# Fitting a minibinder to a coenzyme Q biosynthesis protein 4 homolog

The site on this target, a coenzyme Q biosynthesis protein 4 homolog from Pentapetalae, posed a problem of mixed chemistry. Its helices placed aliphatic and aromatic side chains beside charged ones, so a binder had to cover a greasy surface without burying unpaired charges.

Target sequence: MDTDELAYVTMRAREVHDFWHTLFDLPTNLIGETALKVIEFEQMGLPICLLSVVGGTARFSEKQRKMFYRHYFLWAIRAGMQCIDLMCVYYEQHFHEDLEDVRRKLQIVPSPIVP

Starting minibinder sequence: NRRKAFIRFFRENAKDFLDFAKEAGLDDLVDIFEDFIKDDDDDDDSDKKFFLKLLKSILSTIIKNFKDAGVDLSPSDLKMIVSFLSRFFHRYFQ

Predicted structure:
């Protein structure tokens, strides 16, 4: 993959980022953004995503780090392994569909409910 | 070749990755990126060695963070984490 291909993939990831938050039921806070980076890494293979996870969590508060590693990280790995290639999805074709039906079609496992 | 393009991406952005690793306090990654910047050998063995060192450092960091969070990783959890990182290796080294 040359530099132009990596730039394209990075730009495309920005374009679909907000939809992925909805698909995976992830908040836009620090934990949710980091969990999404795990899934992005599995989808795109971009090294910066993986570095963002390990570097980003090093800067979490103790409470945030415990929350992420206890409840989100393993889930995010499983979810990223199970879903289809989300970079090839035309999300406009799914606007009329129920969210749970879209999740089933794309093989989305939404984020866990944390007590 | 995807591997060569990936290594070229790291070389073109190496200073940014080094700065990121320093800012995040990831000392092993700092050493790995510093060595990578100094080594201009781009043969397949050198590329693979860099890649494996990178993955080993990231795996060690992840395991440490699980331990610090009080999580006892089961063998199946560890296998899943290794599989997760191995998909990265497999994508570029088959």
């Amino acid at each position: 993959m040359d530099t132009d291909e990596l730039a394209y993939v990075t730009m495309r990831a920005r374009e679909v980022h907000d939809f992925w938050h909805t698909l995976f039921d992830l908040p836009t806070n620090l934990i949710g953004e980091t969990a999404l980076k795990v899934i992005e890494f599995e989808q795109m293979g971009l090294p910066i995503c993986l570095l963002s996870v390990v570097g980003g969590t090093a800067r979490f508060s103790e409470k945030q780090r415990k929350m992420f590693y206890r409840h989100y990280f393993l889930w995010a790995i499983r979810a990223g392994m199970q879903c289809i290639d989300l970079m090839c999805v035309y999300y406009e074709q799914h606007f009329h569909e129920d969210l749970e039906d879209v999740r089933r079609k794309l093989q989305i496992v939404p984020s866990p409910i944390v007590p | 070749n995807r591997r060569k393009a990936f290594i070229r991406f790291f070389r073109e952005n190496a200073k940014d990755f080094l700065d990121f690793a320093k800012e995040a306090g990831l000392d092993d990654l700092v050493d790995i990126f510093e060595d990578f910047i100094k080594d201009d050998d781009d043969d397949d063995d050198s590329d693979k060695k860099f890649f494996l060192k990178l993955l080993k450092s990231i795996l060690s960091t992840i395991i440490k963070n699980f331990k610090d969070a009080g999580v006892d990783l089961s063998p199946s959890d560890l296998k899943m984490i290794v599989s997760f990182l191995s998909r990265f290796f497999h994508r570029y080294f088959q």

All structures and outcomes described here were computed rather than measured.

The 94-residue binder initially laid helix 1 along target Pro47, Leu51 and Gly55, helix 3 against target Val54, Tyr69 and Phe73, and helix 4 across target Phe41, Glu42 and Leu74. Each variant carried binder mutations and was compared with the parent sequence, the best design up to that point.

## p.Phe9Gln/p.Asp77Asn

This mutant was predicted to bind much as the parent sequence did, and was not kept. Binder Phe9 had rested on target Leu6, whereas glutamine only grazed target Pro47 and Ile48. Binder Asn77 stayed on target Leu74 and added a hydrogen bond to target Arg78, perhaps offsetting lost helix 1 packing.

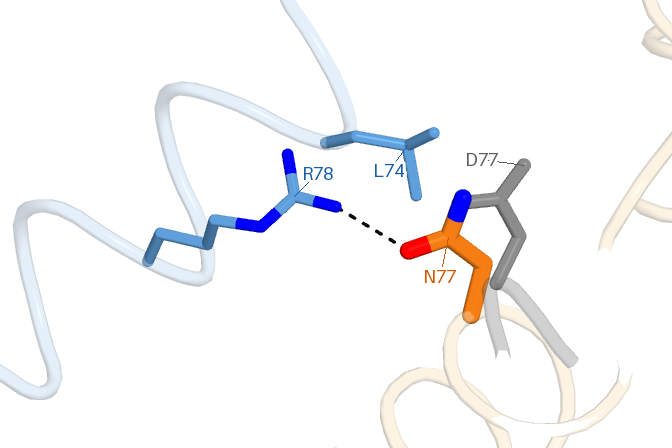
Binder p.Asp77Asn, with the old side chain in gray, the new one in orange, and target Leu74 and Arg78 in blue. Here and below, any dashes link polar atoms that lie close in one sampled model; a bond that most other predictions lack is treated as absent in the text.

## p.Ala5Val/p.Ile58Tyr/p.Arg87His

Introduced together, these mutations were neutral for predicted binding and were dropped. Binder position 5 left target Met1, and position 58 shifted from target Leu50 to Val54. Binder His87 replaced a salt bridge to target Glu42 with a hydrogen bond and packing against target Phe41 and Glu42, possibly an even trade.

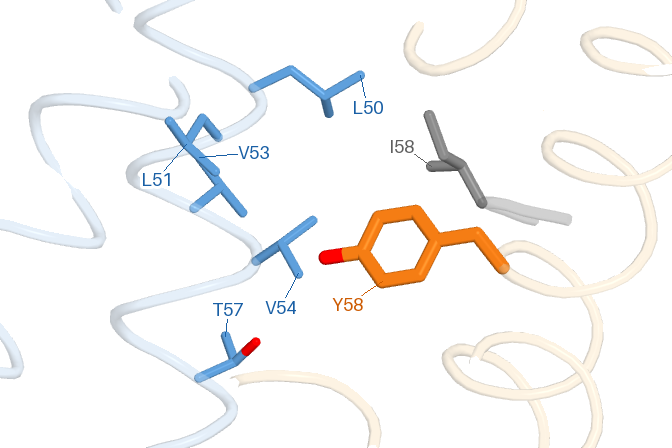
Binder p.Ile58Tyr beside target Leu50, Leu51 and Val54.

## p.Arg2Pro/p.Phe66Leu

Predicted affinity was higher, and this variant became the parent sequence. Binder Leu66 kept the former ring's contacts with target Tyr69 and Phe73 but not Leu74, while Pro2 lost a glancing contact with target Met1. Binder Leu26, Ala69 and Met80 gained packing, although other contacts disappeared. The smaller leucine may have let the helices settle differently, but neither mutation was tested alone.

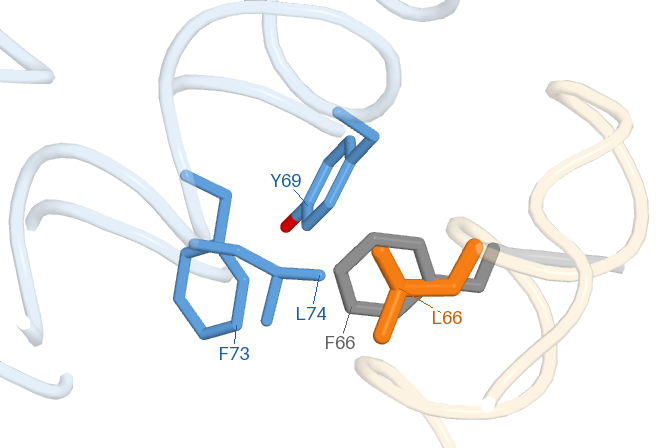
Binder p.Phe66Leu with target Tyr69, Phe73 and Leu74.

## p.Leu73Phe/p.Ile81Met/p.Phe84Leu

The computed outcome was flat, so the parent sequence stood. Binder Leu84 retained target Phe41, Glu42 and Ile77 but no longer reached Val38, Leu50 or Phe73. Binder Met81 picked up target Phe73, which may have compensated. Binder position 73 only brushed target Leu74 with either side chain.

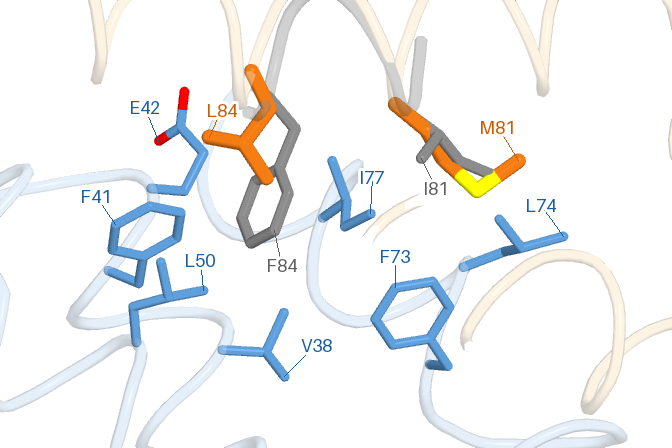
Binder p.Phe84Leu/p.Ile81Met among target Phe41, Glu42, Phe73, Leu74 and Ile77.

## p.Leu85Met/p.Phe88Met

This change was neutral for modelled binding and was not carried forward. Both helix 4 methionines inherited the existing contacts, position 85 with target Leu50 and position 88 with target Phe41 and Pro47. Flexible nonpolar side chains apparently served this patch about equally well.

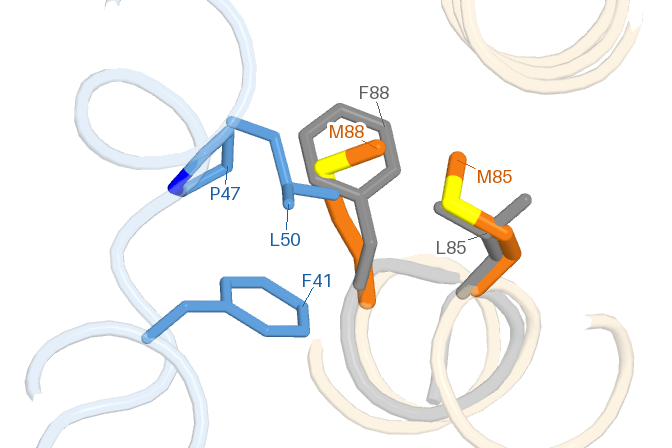
Binder p.Phe88Met/p.Leu85Met with target Phe41, Pro47 and Leu50.

## p.Ala5Arg/p.Phe6Met

Engagement with the target was predicted to intensify, and both mutations entered the parent sequence. Binder Met6 lay on target Pro47 as phenylalanine had, and position 5 had no stable partner before or after. These local contacts did not explain the gain. Elsewhere, binder Phe10 reached target Leu51, and binder Tyr92 regained a hydrogen bond to the backbone of target Gly45.

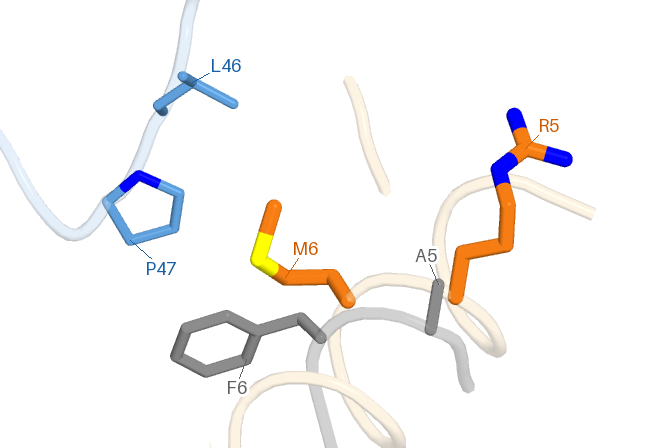
Binder p.Phe6Met/p.Ala5Arg near target Leu46 and Pro47.

## p.Phe20Ile/p.Ala24Leu/p.Met80Gln

This mutant was expected to bind less avidly and was discarded. Binder Ile20 lost the ring's packing on target Leu51 and Gly55, although binder Leu24 added target Ala58. Binder Met80 had spanned target Leu74, Ile77, Arg78 and Met81, whereas polar glutamine only skimmed Ile77. Thinner packing on helices 1 and 4 together may have been responsible.

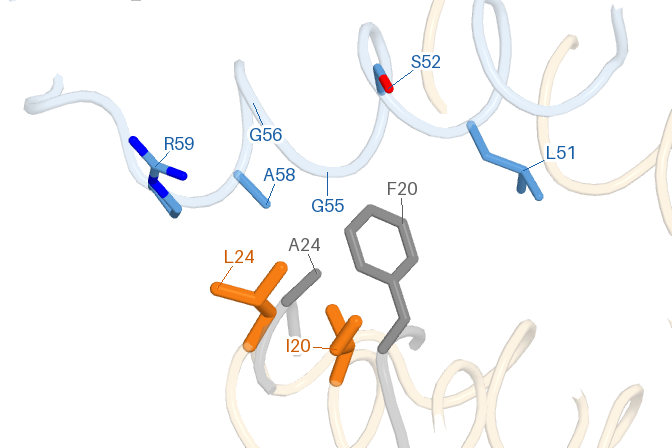
Binder p.Ala24Leu/p.Phe20Ile opposite target Leu51, Gly55, Ala58 and Arg59.

## p.Met6Tyr/p.Asp68Tyr/p.Met80Val

These mutations were a setback for predicted binding and were not retained. Binder Tyr6 stayed on target Pro47, and binder Tyr68 gained packing on target Glu62 and Lys66, hydrogen-bonding to the former. However, the shorter binder Val80 lost target Leu74 and Met81, and hydrogen bonds to target Tyr69 and Gly45 vanished elsewhere. The losses seemingly outweighed the additions.

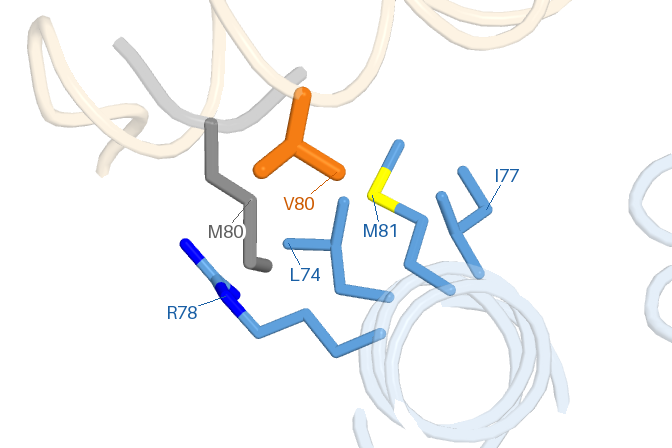
Binder p.Met80Val with target Leu74, Ile77, Arg78 and Met81.

## p.Phe17Glu/p.Ile58Leu

Computed affinity was lower, leaving the parent sequence in place. Binder Glu17 still lay against target Ile48 and Leu51, where a carboxylate would probably pay to shed water without finding a countercharge. Binder Leu58 kept target Leu50 but lost Val54, a target residue that binder Thr61 and Ile62 also released. Either mutation could have contributed.

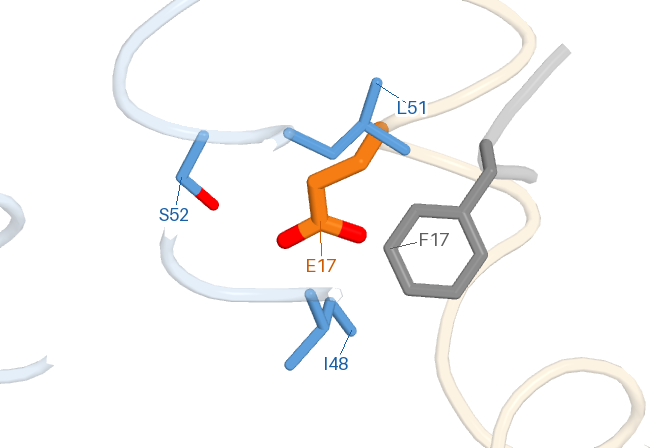
Binder p.Phe17Glu near target Ile48, Leu51 and Ser52, with the old binder laid onto the new pose.

## p.Phe17Ile/p.Thr61Ile/p.Arg91Gly

Against the parent sequence, the computed result was level, and nothing was adopted. Binder Ile17 kept target Leu51 but lost Ile48, binder Ile61 stayed on target Val54, and binder Gly91 gave up target Gly45. A smaller residue at position 17 thus seemed tolerable when it stayed nonpolar.

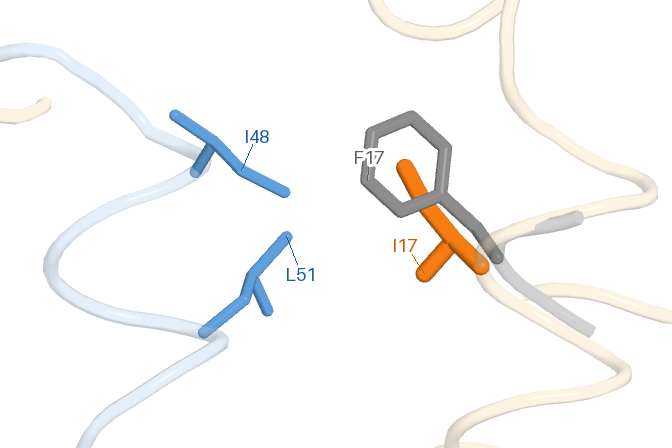
Binder p.Phe17Ile beside target Ile48 and Leu51.

## p.Ala69Leu/p.Arg91His

This change hurt predicted binding and was set aside. Binder Leu69, in helix 3, kept its backbone hydrogen bond to target Arg70 but traded packing there for target Arg65. Binder His91 lost target Gly45, and the salt bridge from binder Glu23 to target Arg59 broke. Because glycine at 91 had been tolerated, extra bulk at 69 was a plausible but unproven cause.

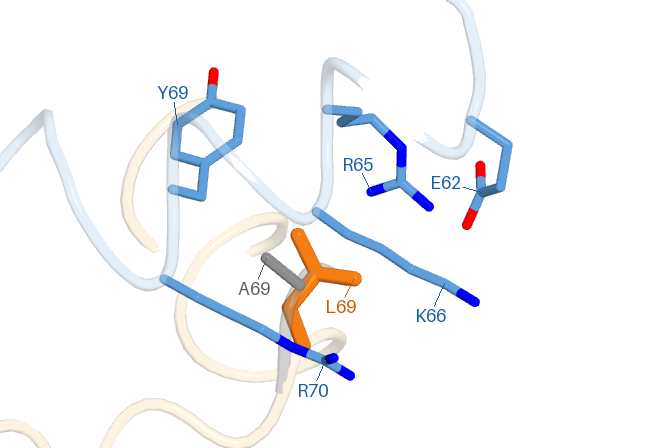
Binder p.Ala69Leu among target Arg65, Lys66, Tyr69 and Arg70.

## p.Phe20Ala/p.Met80Ala/p.Phe84Met

Modelled engagement remained steady, and the parent sequence was unchanged. Binder Ala20 lost target Leu51 and Gly55, binder Ala80 only grazed target Ile77 and Arg78, and binder Met84 preserved much of the ring's packing. New hydrogen bonds from binder Ser76 to target Arg78 may have helped. Still, the contacts did not explain why alanines were tolerated here when variants with larger replacements at 20 and 80 had fared worse.

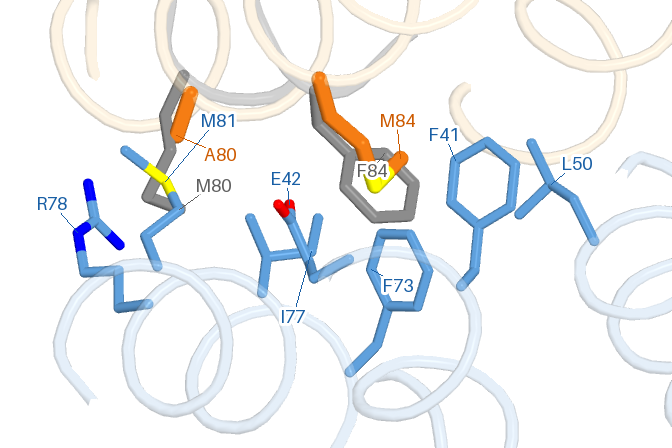
Binder p.Phe84Met/p.Met80Ala with target Phe41, Leu50, Ile77 and Arg78.

## p.Pro2Arg/p.Phe17Leu/p.Asn65Asp

This mutant was predicted to bind more avidly and became the parent sequence. Binder Asp65 preserved asparagine's hydrogen bond and packing with target Tyr69 while adding a salt bridge to target Arg65. Binder Leu17 held target Leu51 but not Ile48, the restored Arg2 made no lasting contact, and binder Phe9 gained target Pro47 and Leu51. Adding a complementary charge with little change in shape was an attractive explanation, though no variant isolated it.

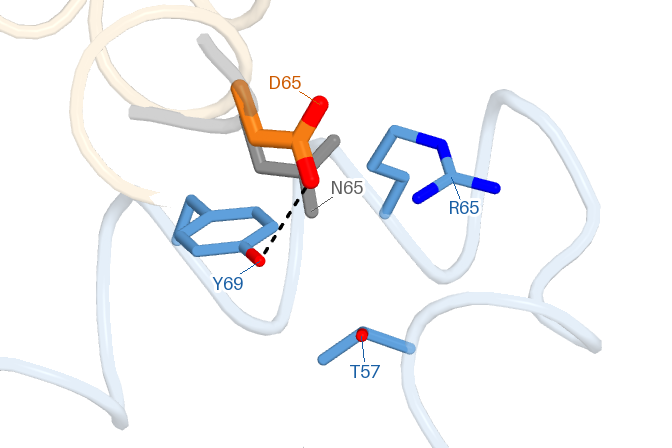
Binder p.Asn65Asp with target Thr57, Arg65 and Tyr69.

## p.Val71His/p.Leu73Lys

Placed in the binder loop between helices 3 and 4, these mutations were a severe setback for predicted binding and were dropped. Binder His71 stayed against target Arg70 and added a hydrogen bond to the backbone of target Tyr69, while binder Lys73 lost a faint contact with target Leu74. In helix 1, binder Phe9 and Phe10 both left target Pro47, suggesting that the nonpolar loop residues had helped position the helices.

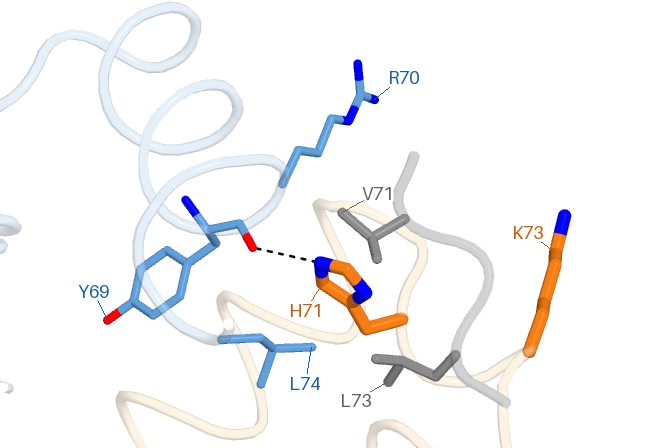
Binder p.Val71His/p.Leu73Lys near target Tyr69, Arg70 and Leu74.

## p.Phe9Arg/p.Leu26Phe/p.Ile81Phe

Expected affinity was far lower, so the parent sequence stayed. Binder Phe9 had covered target Pro47, Ile48 and Leu51, but arginine found no stable partner. Binder Phe26 gained packing on target Val54 and Ala58, while binder Phe81 kept target Phe73 and lost Leu74. Uncovering the nonpolar patch probably mattered, since binder Phe10 and Leu17 also left target Leu51.

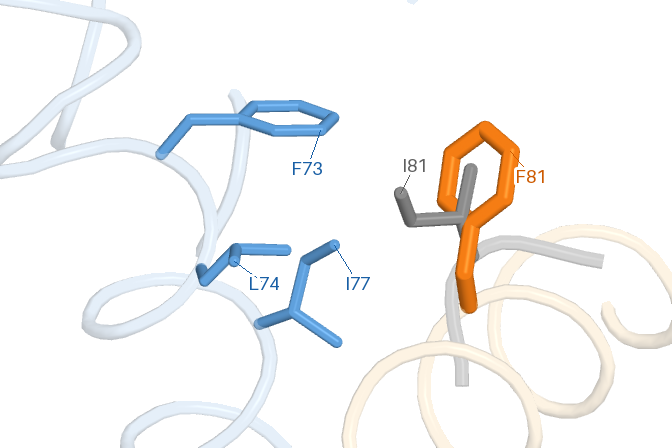
Binder p.Ile81Phe beside target Phe73, Leu74 and Ile77.

## p.Leu29Val/p.Arg87Lys

The computed outcome was negative for binding, and neither mutation was kept. Binder Lys87 maintained the salt bridge to target Glu42 and added a hydrogen bond to its backbone. Binder Val29 lost a marginal contact with target Val54, and binder Leu85 left target Leu50. These modest changes did not clearly account for the decline.

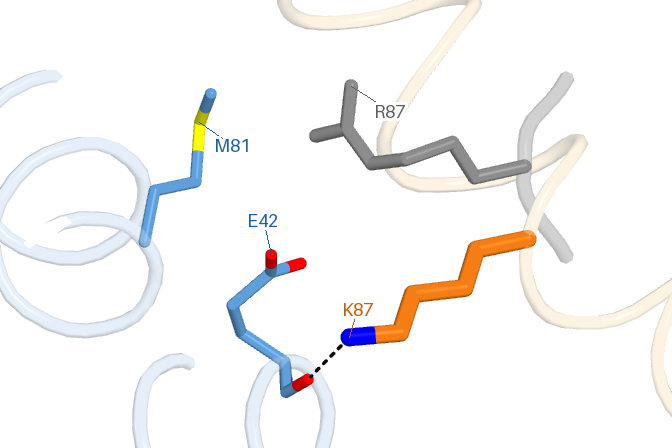
Binder p.Arg87Lys with target Glu42 and Met81.

## p.Phe9Tyr/p.Arg87Ile

Engagement was predicted to fade sharply, and the variant was discarded. Binder Tyr9 merely brushed target Ile48, perhaps because its hydroxyl suited the nonpolar patch poorly. Binder Ile87 lay against target Phe41 and Glu42 but could not form the salt bridge. The earlier neutral result with Gln9 had come when Phe9 rested on target Leu6, so this position's importance may have depended on the pose.

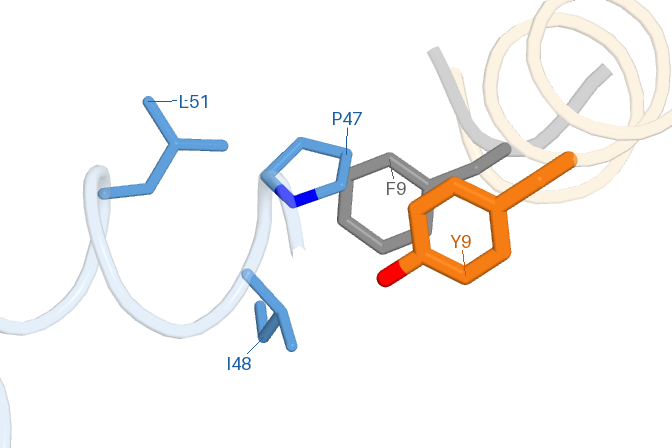
Binder p.Phe9Tyr near target Pro47, Ile48 and Leu51.

## The best design: p.Ala5Arg/p.Phe6Met/p.Phe17Leu/p.Asn65Asp/p.Phe66Leu

The best design came from the p.Pro2Arg/p.Phe17Leu/p.Asn65Asp variant, which returned position 2 to its original arginine. Its predicted binding was far better than that of the starting design, and its interface was modelled with confidence.

Final sequence: NRRKRMIRFFRENAKDLLDFAKEAGLDDLVDIFEDFIKDDDDDDDSDKKFFLKLLKSILSTIIKDLKDAGVDLSPSDLKMIVSFLSRFFHRYFQ

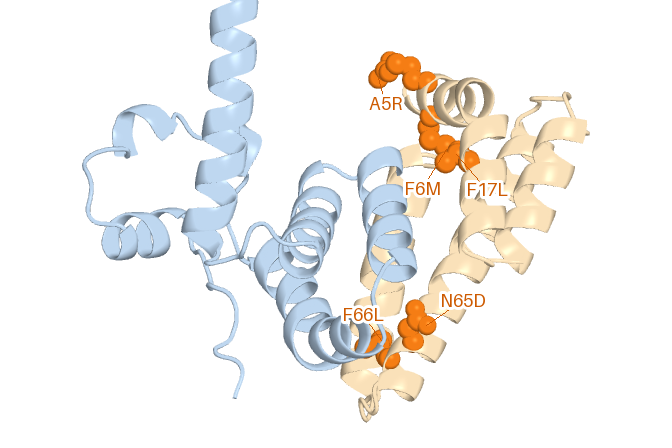
The whole final complex, with the target in pale blue, the binder in pale orange and side chains that differ from the start as orange spheres.

## What the predictions favored

The predictions favored nonpolar cover over target Pro47, Ile48 and Leu51, supplied by binder Met6, Phe9, Phe10 and Leu17. Binder Ile58, Ile62, Leu66, Ile81 and Leu85 extended that cover across target Leu50, Val54 and Phe73. Binder Phe84 and Phe88 met target Phe41, and methionine was tolerated at either position. Binder Phe20 and Met80 packed broadly but were dispensable in one combination.

Around this core, the favored design paired charges, with binder Asp65 against target Arg65 and binder Arg87 against target Glu42. It also kept a small Ala69 and nonpolar Val71 and Leu73 in the binder.

The predictions disfavored variants with charge at binder position 17, arginine or tyrosine at 9, bulk at 69, polar residues at 71 and 73, or lysine or isoleucine at 87. Each of these arrived alongside other mutations, so the individual cautions remained inferences.